Designing a minibinder against a PIN domain-containing protein

The target is a PIN domain-containing protein, possibly a single domain of it: MRTIFIDTWGWINLFNRQECHHQQVSQIYQDIRNTHGTIITTDYVLDEVYTLLFKRVPFETAQKALEAISEAIERGYVSVIWMTPERFEATQELRRKFHDKPNISFTDLSSMVVMRELGISEILTGDAHFTHVGMGFVLLP

The starting design is a 94-residue minibinder: SDRGELERLQLRYIDLYFDIIASLSDEEERRRARAAHKRRFKRLVGEGDPKGAFNIVQDLFIATMVMDVDDEGKNRAFDLFLEVKALYRRVMAQ

Structure prediction before any mutation:
């Protein structure tokens, strides 16, 4: 069974057909669904997704994405990992460890914490930062 | 009845889904898949599993929203799904 993480970039490319990687990202998502894989994301990621979708796409397009994410969670295809005080503290530790990489967002660091905790190596992202941290992450596409 | 109307709307949704993906798939494959989805749906309704039957429609909705189909198709699917979901919730609350 395949488990992947989807970050903000992955969700935006999945729901906005105007993105240049939309078709490629959609195919990866469908392949995971067709093989009964699991998708992991976080509440911090979803916060960013909603903020960006309502800025970048028409209101109704963003509403459709919200509903689709909610239905996928309800069906059990997507698991949302909540940031706890323990995960927040671990994220601060990664911020200190990577003090030389200030362009890695706190949300990205929190995703790395969750992926490490759950043993997830594959992430649907266009952000090369995930390969720069030496934690064994593999970018999709 | 609400149950009868819910069944009708869900079958209508299955038909809409396969109409929307007409440009993405082979005609014969699409015809077989449409028939298979309707058979599975009707079997679950007949077995008294309304949640299982709704799951078929919910899965097709999720698929539509992530597919590379035009906005008009997505709008039609979204509007009909919201109608199906509202009626489903009403039926399940009874």

The binder meets a mostly helical surface with its third and fourth helices and the loop between them. On helix 3, Phe61, Ile62, Met65 and Val66 cover a patch that includes the target's Leu14, Phe15, Ala68 and Ala72, while Asn55, Gln58 and Asp59 meet its Arg75. The loop reaches the target's Arg17, and helix 4 runs past its Lys64, Glu67 and Glu71.

All structures and binding outcomes here come from computation, not measurement. Each candidate is built from and compared with the best design so far, called the reference.

1. The thing to know about M65E is that it is predicted to weaken the interaction. Met65, on helix 3, lies against the target's Lys64 and Ala68. Glutamate keeps those contacts and adds Phe15 and Ala65, but this largely nonpolar setting probably suits a charge poorly. The binder's Val66 also loses its contacts with Ser26 and Tyr29, and Asp68 its salt bridge to Arg17.

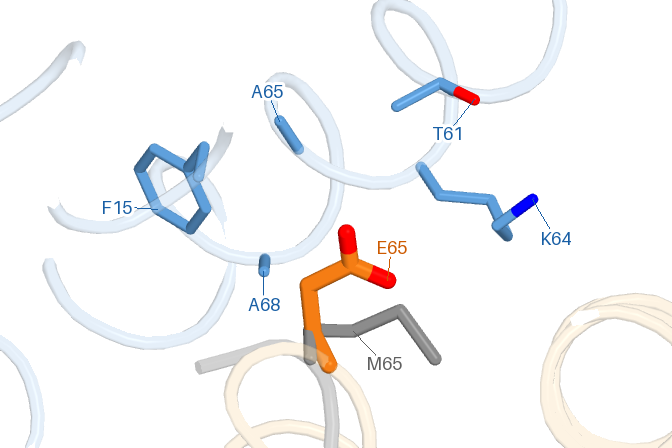
M65E, with the old side chain in gray, the new one in orange and the target's Phe15, Thr61, Lys64, Ala65 and Ala68 in blue. Each close-up shows one of several predicted models, with close polar atoms joined by dashes; the description keeps to bonds found in a majority of the models.

2. F61L+L82E versus the reference: far weaker in the prediction. Phe61 covers the target's Glu67, Ala68 and Glu71, and Leu82, on helix 4, touches Glu67. The candidate has no reliable placement on the target. Losing the ring or putting an acid beside Glu67 could each be responsible.

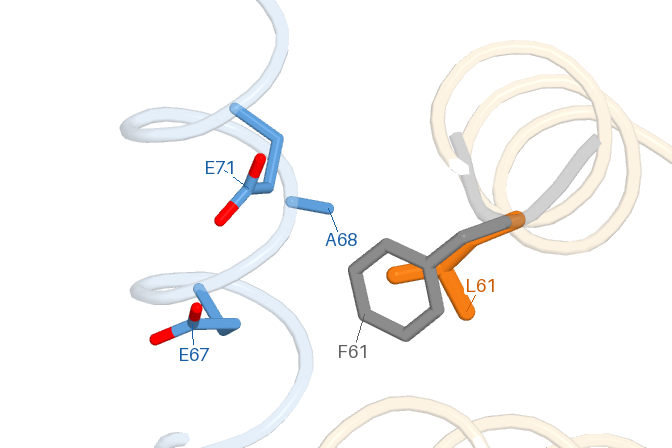
F61L by the target's Glu67, Ala68 and Glu71, with the candidate overlaid on the earlier design's pose.

3. As a result of N55D, predicted affinity increases. Asn55, on helix 3, rests against the target's Arg75. Aspartate keeps that contact at nearly the same size and adds a salt bridge, which plausibly outweighs the binder's Lys51 now sitting near the same positive charge. N55D joins the reference.

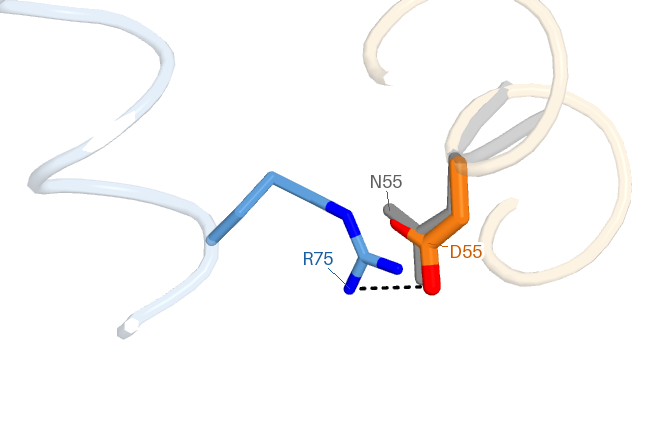
N55D beside the target's Arg75.

4. Our calculations indicate that F61V strongly disfavors complex formation. No dependable bound arrangement emerges. Short, branched valine probably cannot span the target's Glu67, Ala68 and Glu71 as the ring does. Since this replacement comes alone, it shows that being nonpolar is not enough at position 61.

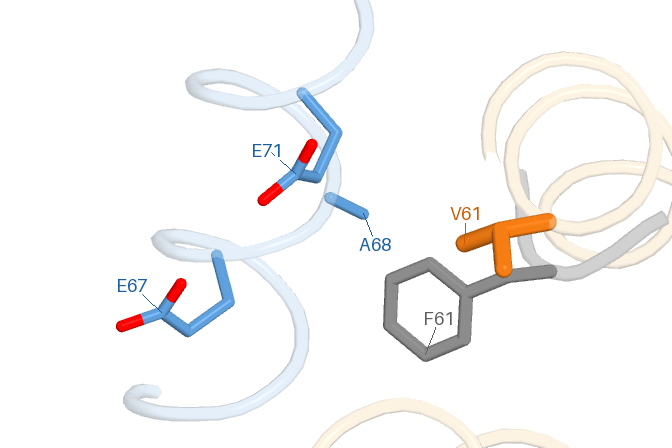
F61V near the target's Glu67, Ala68 and Glu71.

5. L82M is predicted to leave the interaction essentially alone. Methionine leans against the target's Glu67 just as leucine does, so either nonpolar side chain seems adequate for this helix 4 contact. The reference keeps Leu82.

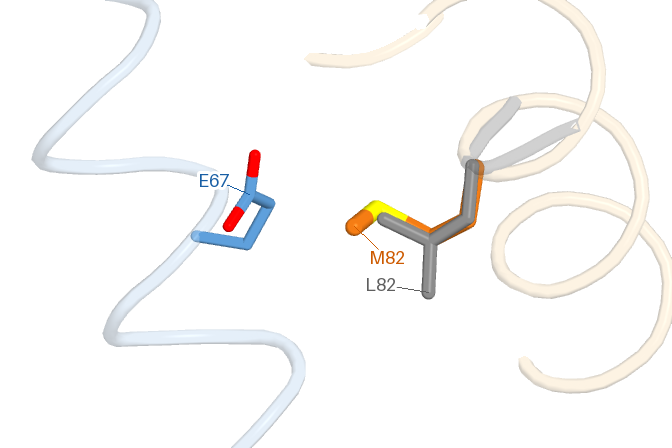
L82M next to the target's Glu67.

6. M65E, now in the presence of Asp55, versus the reference: much weaker, as modelled. Glutamate touches the target's Lys64 and Ala68, like methionine, and the binder's Lys51 is no longer close to Arg75. These contacts do not explain so large a loss. With no salt bridge to Lys64, the cost of partly burying a charge is again a likely cause.

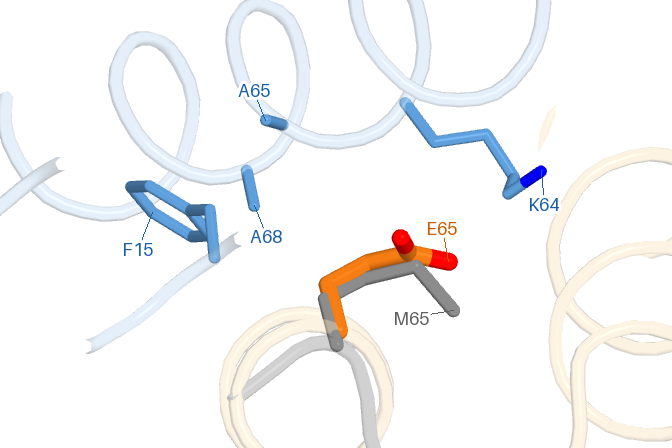
M65E among the target's Phe15, Lys64, Ala65 and Ala68.

7. With D55F+M67L, computed affinity drops sharply. The candidate cannot be placed with confidence. Phenylalanine cannot make Asp55's salt bridge to the target's Arg75, while Met67, in the loop, only grazes the target's His22, Ser26 and Gln30. The lost charge is a natural suspect, but the pair does not separate the two effects.

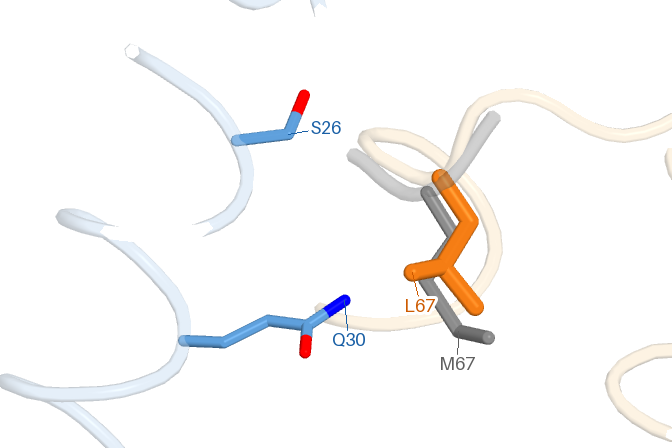
M67L near the target's Ser26 and Gln30.

8. Our calculations indicate that Q58R+N75S favors complex formation. On helix 3, Gln58 hydrogen-bonds to the target's Glu71 and Glu74. Arginine trades those bonds for a salt bridge to Glu71 and still lies along Arg75. On helix 4, serine preserves Asn75's hydrogen bond to the target's Lys64. The binder's Asp59 also settles against Arg75, and Lys51 is no longer near it. The new charge pair may help, but neither replacement is tested alone. Both enter the reference.

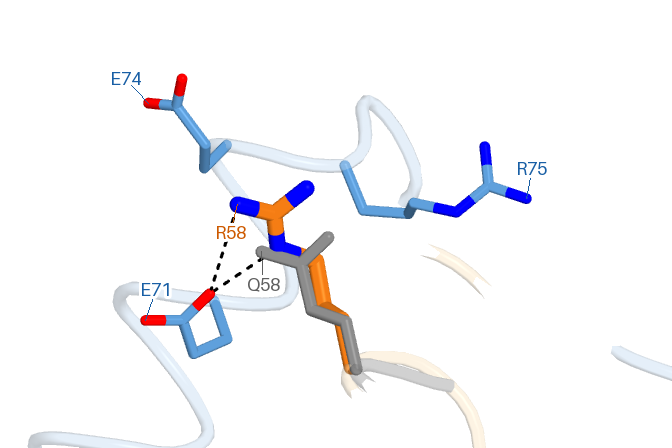
Q58R with the target's Glu71, Glu74 and Arg75.

9. The thing to know about K85E is that it greatly weakens the modelled interaction. Lys85, on helix 4, forms salt bridges with the target's Glu67 and Glu71. With the charge reversed, no trustworthy pose is found, probably because repulsion replaces attraction at this acidic patch.

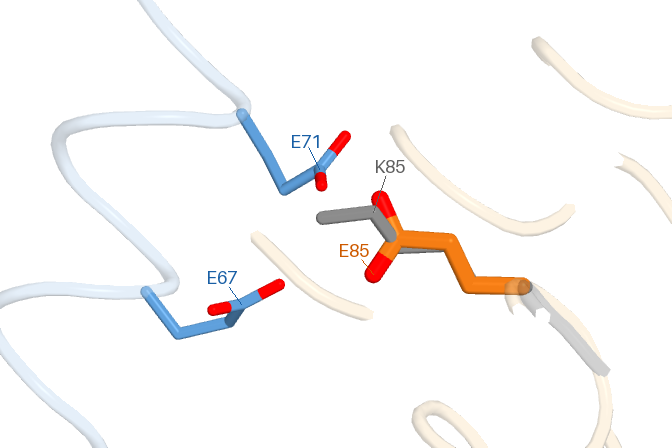
K85E by the target's Glu67 and Glu71, with the candidate overlaid on the earlier design's pose.

10. I62M+F78L versus the reference: far weaker, by prediction. Ile62 nestles among the target's Tyr29, Glu71, Ala72 and Tyr77, and Phe78, on helix 4, lies across Gln63, Lys64 and Glu67. The candidate's placement is uncertain. Both replacements are nonpolar, so shape probably matters at one or both sites.

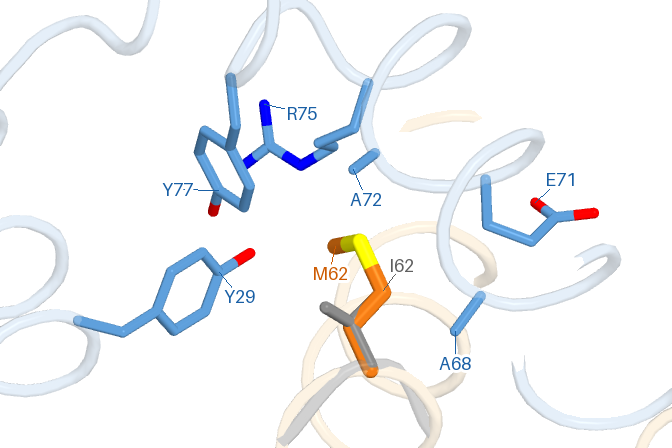
I62M among the target's Tyr29, Ala68, Glu71, Ala72, Arg75 and Tyr77.

11. As a result of M67L alone, expected affinity decreases. Leucine makes firmer contact with the target's Gln30, where methionine only brushes His22, Ser26 and Gln30. The contacts do not explain the loss, though it suggests this replacement may have contributed in candidate 7.

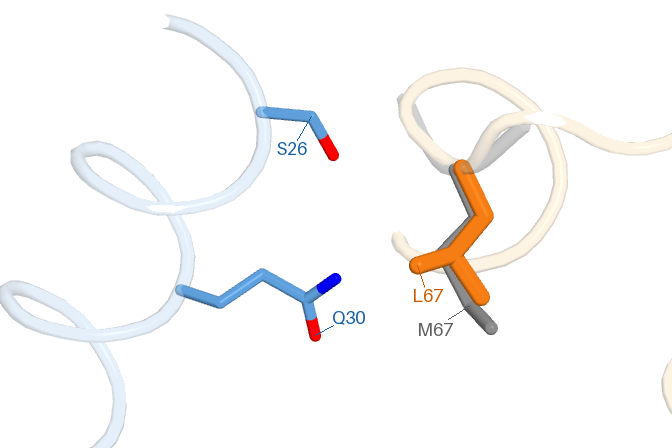
M67L beside the target's Ser26 and Gln30.

12. Our calculations indicate that A63M favors complex formation. Ala63, on helix 3, makes no lasting contact with the target. The longer methionine reaches its Gln30 and Arg33, probably extending the interface by lying against the carbon portions of those polar side chains. A63M is carried into the reference.

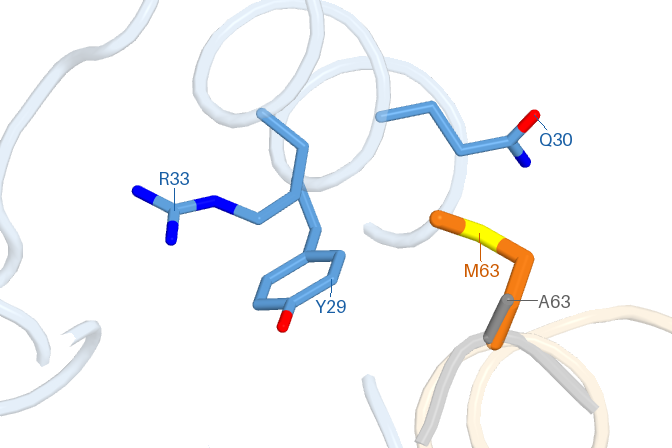
A63M with the target's Tyr29, Gln30 and Arg33.

13. S75D is predicted to leave the interaction about where it is. The binder's hydrogen bond to the target's Lys64 becomes a salt bridge, with no clear benefit. The attraction may only just repay the cost of stripping water from the charges. Ser75 stays.

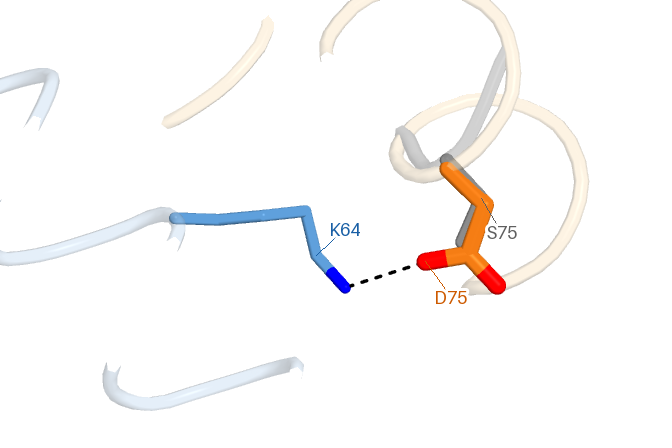
S75D next to the target's Lys64.

14. S75L versus the reference: much weaker in the calculations. Leucine cannot supply serine's hydrogen bond to the target's Lys64, and the complex has no reliable pose. Since asparagine, serine and aspartate all engage that lysine, the position appears to need a compact polar group.

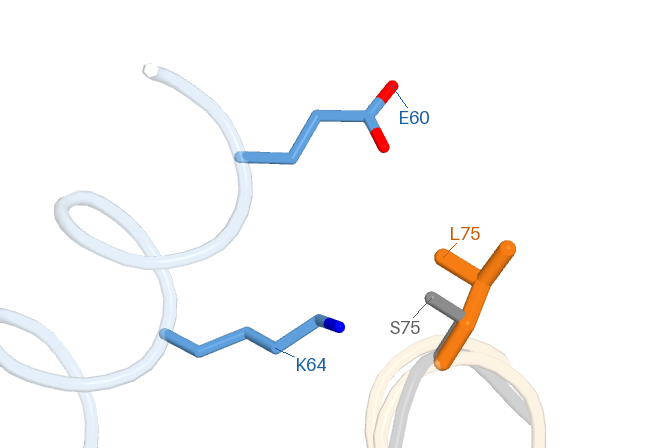
S75L near the target's Glu60 and Lys64.

15. With D68Y+F78K, predicted affinity falls steeply. In the loop, Asp68 pairs with the target's Arg17, touches His22 and hydrogen-bonds to Gln23. Tyrosine removes its charge, while lysine swaps the Phe78 ring for a positive group near the target's Lys64. No convincing pose results, and either replacement could be the cause.

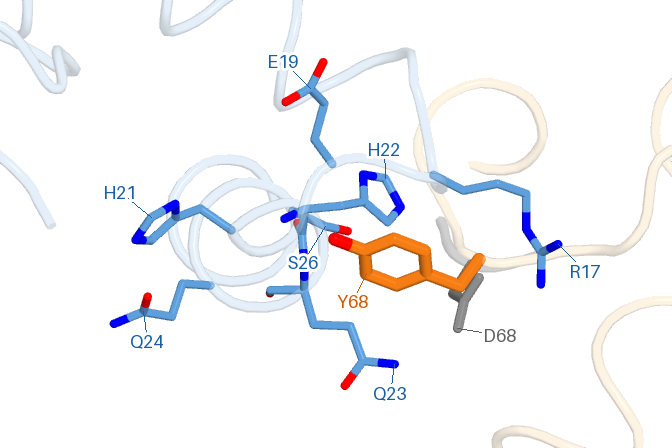
D68Y by the target's Arg17, Glu19, His21, His22, Gln23, Gln24 and Ser26, with the candidate overlaid on the earlier design's pose.

16. Our calculations indicate that F78D strongly disfavors complex formation. Phenylalanine spans the target's Gln63, Lys64 and Glu67, whereas aspartate touches only Lys64, without a salt bridge. Contacts shift elsewhere too: the binder's Ile62 leaves Tyr29, Met65 leaves Lys64 and Val66 leaves Phe15. New contacts, including a salt bridge from its Asp71 to Arg17, do not compensate. The ring may help seat the whole interface.

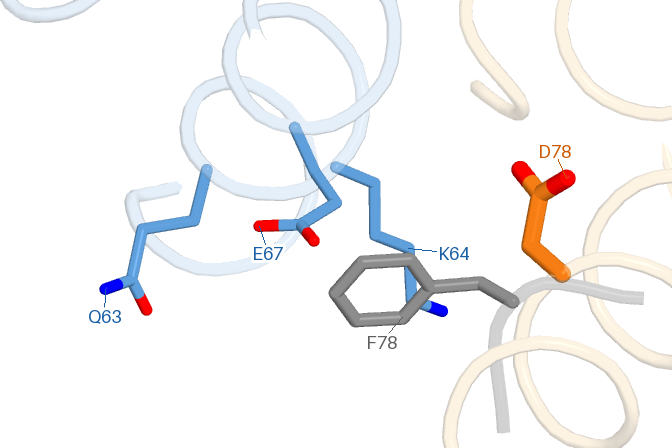
F78D with the target's Gln63, Lys64 and Glu67.

17. The thing to know about F78Y is that it leaves the modelled interaction largely unchanged. Tyrosine covers the same target residues, Gln63, Lys64 and Glu67. This supports the idea that the aromatic ring is what counts, with the hydroxyl tolerated but adding little. Phe78 remains.

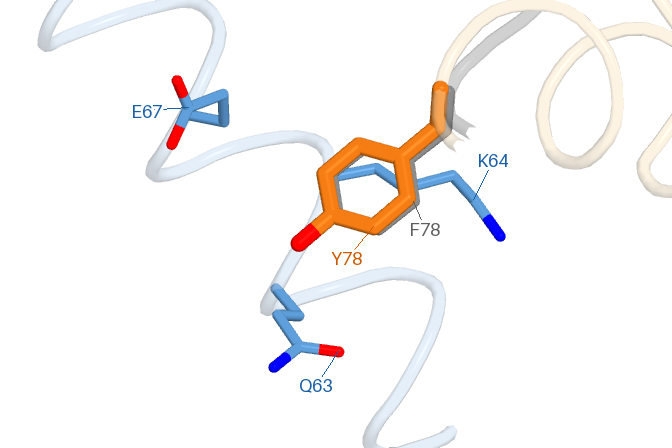
F78Y against the target's Gln63, Lys64 and Glu67.

18. D55S versus the reference: weaker, as predicted. Serine still touches the target's Arg75 but gives up the salt bridge. Both neutral polar residues seen here, asparagine and serine, trail aspartate, which points to the negative charge as the useful feature.

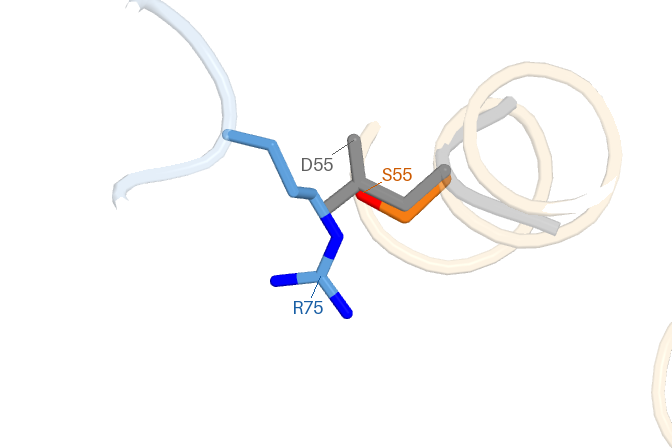
D55S beside the target's Arg75.

19. With S25V+M67L, computed affinity holds roughly steady. Binder position 25, in a loop, has no lasting target contact as either residue. Leu67 again meets the target's Gln30, and Asp68 fits closer against Gln23. M67L alone was unfavorable earlier, but both S25V and Met63 are new since then, so the difference cannot be assigned. Neither replacement is kept.

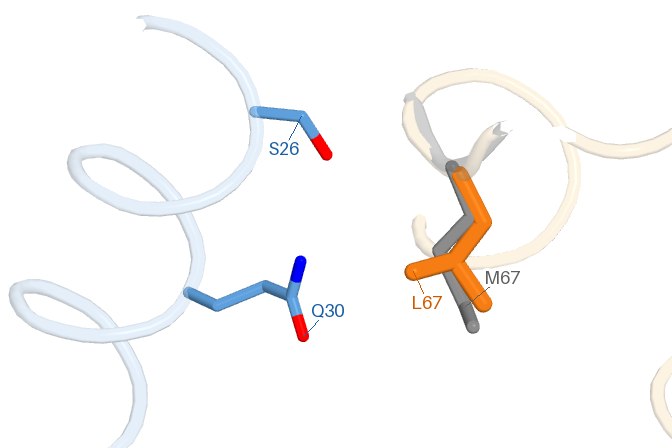
M67L near the target's Ser26 and Gln30.

The best design overall is candidate 12, which carries N55D+Q58R+A63M+N75S and is predicted to bind far better than the start, with a confidently modelled interface: SDRGELERLQLRYIDLYFDIIASLSDEEERRRARAAHKRRFKRLVGEGDPKGAFDIVRDLFIMTMVMDVDDEGKSRAFDLFLEVKALYRRVMAQ

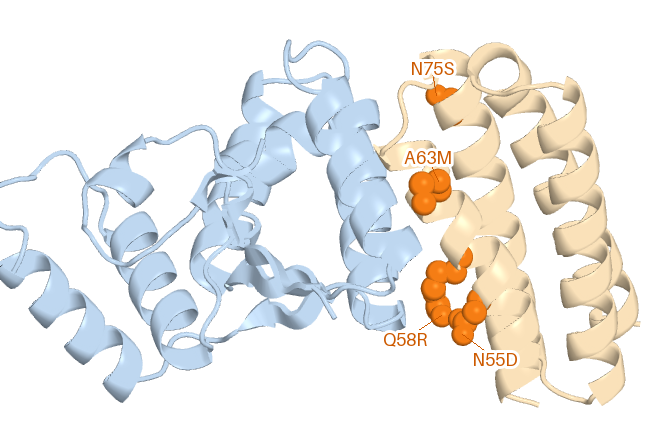
The final complex, with the target in pale blue, the binder in pale orange and the side chains that differ from the start as orange spheres.

Against this target, the predictions favor a nonpolar center with well-shaped side chains. That means phenylalanine at binder position 61, phenylalanine or tyrosine at 78, and methionine at 65, with another methionine at 63 reaching the target's Gln30 and Arg33. Leucine or methionine serves at 82. Ile62 and Val66 also lie in this center, though neither is tested alone.

Around it, they favor matched charges: aspartate at binder position 55 for the target's Arg75, lysine at 85 for Glu67 and Glu71, and serine or aspartate at 75 for Lys64. Arg58 facing the target's Glu71, Asp59 facing Arg75 and Asp68 facing Arg17 fit the same pattern, although their separate contributions are unknown.

The predictions disfavor acids at binder positions 65, 78 and 85, shrinking the ring at 61, leucine at 75 and losing the charge at 55. Leucine at 67 offers no predicted gain.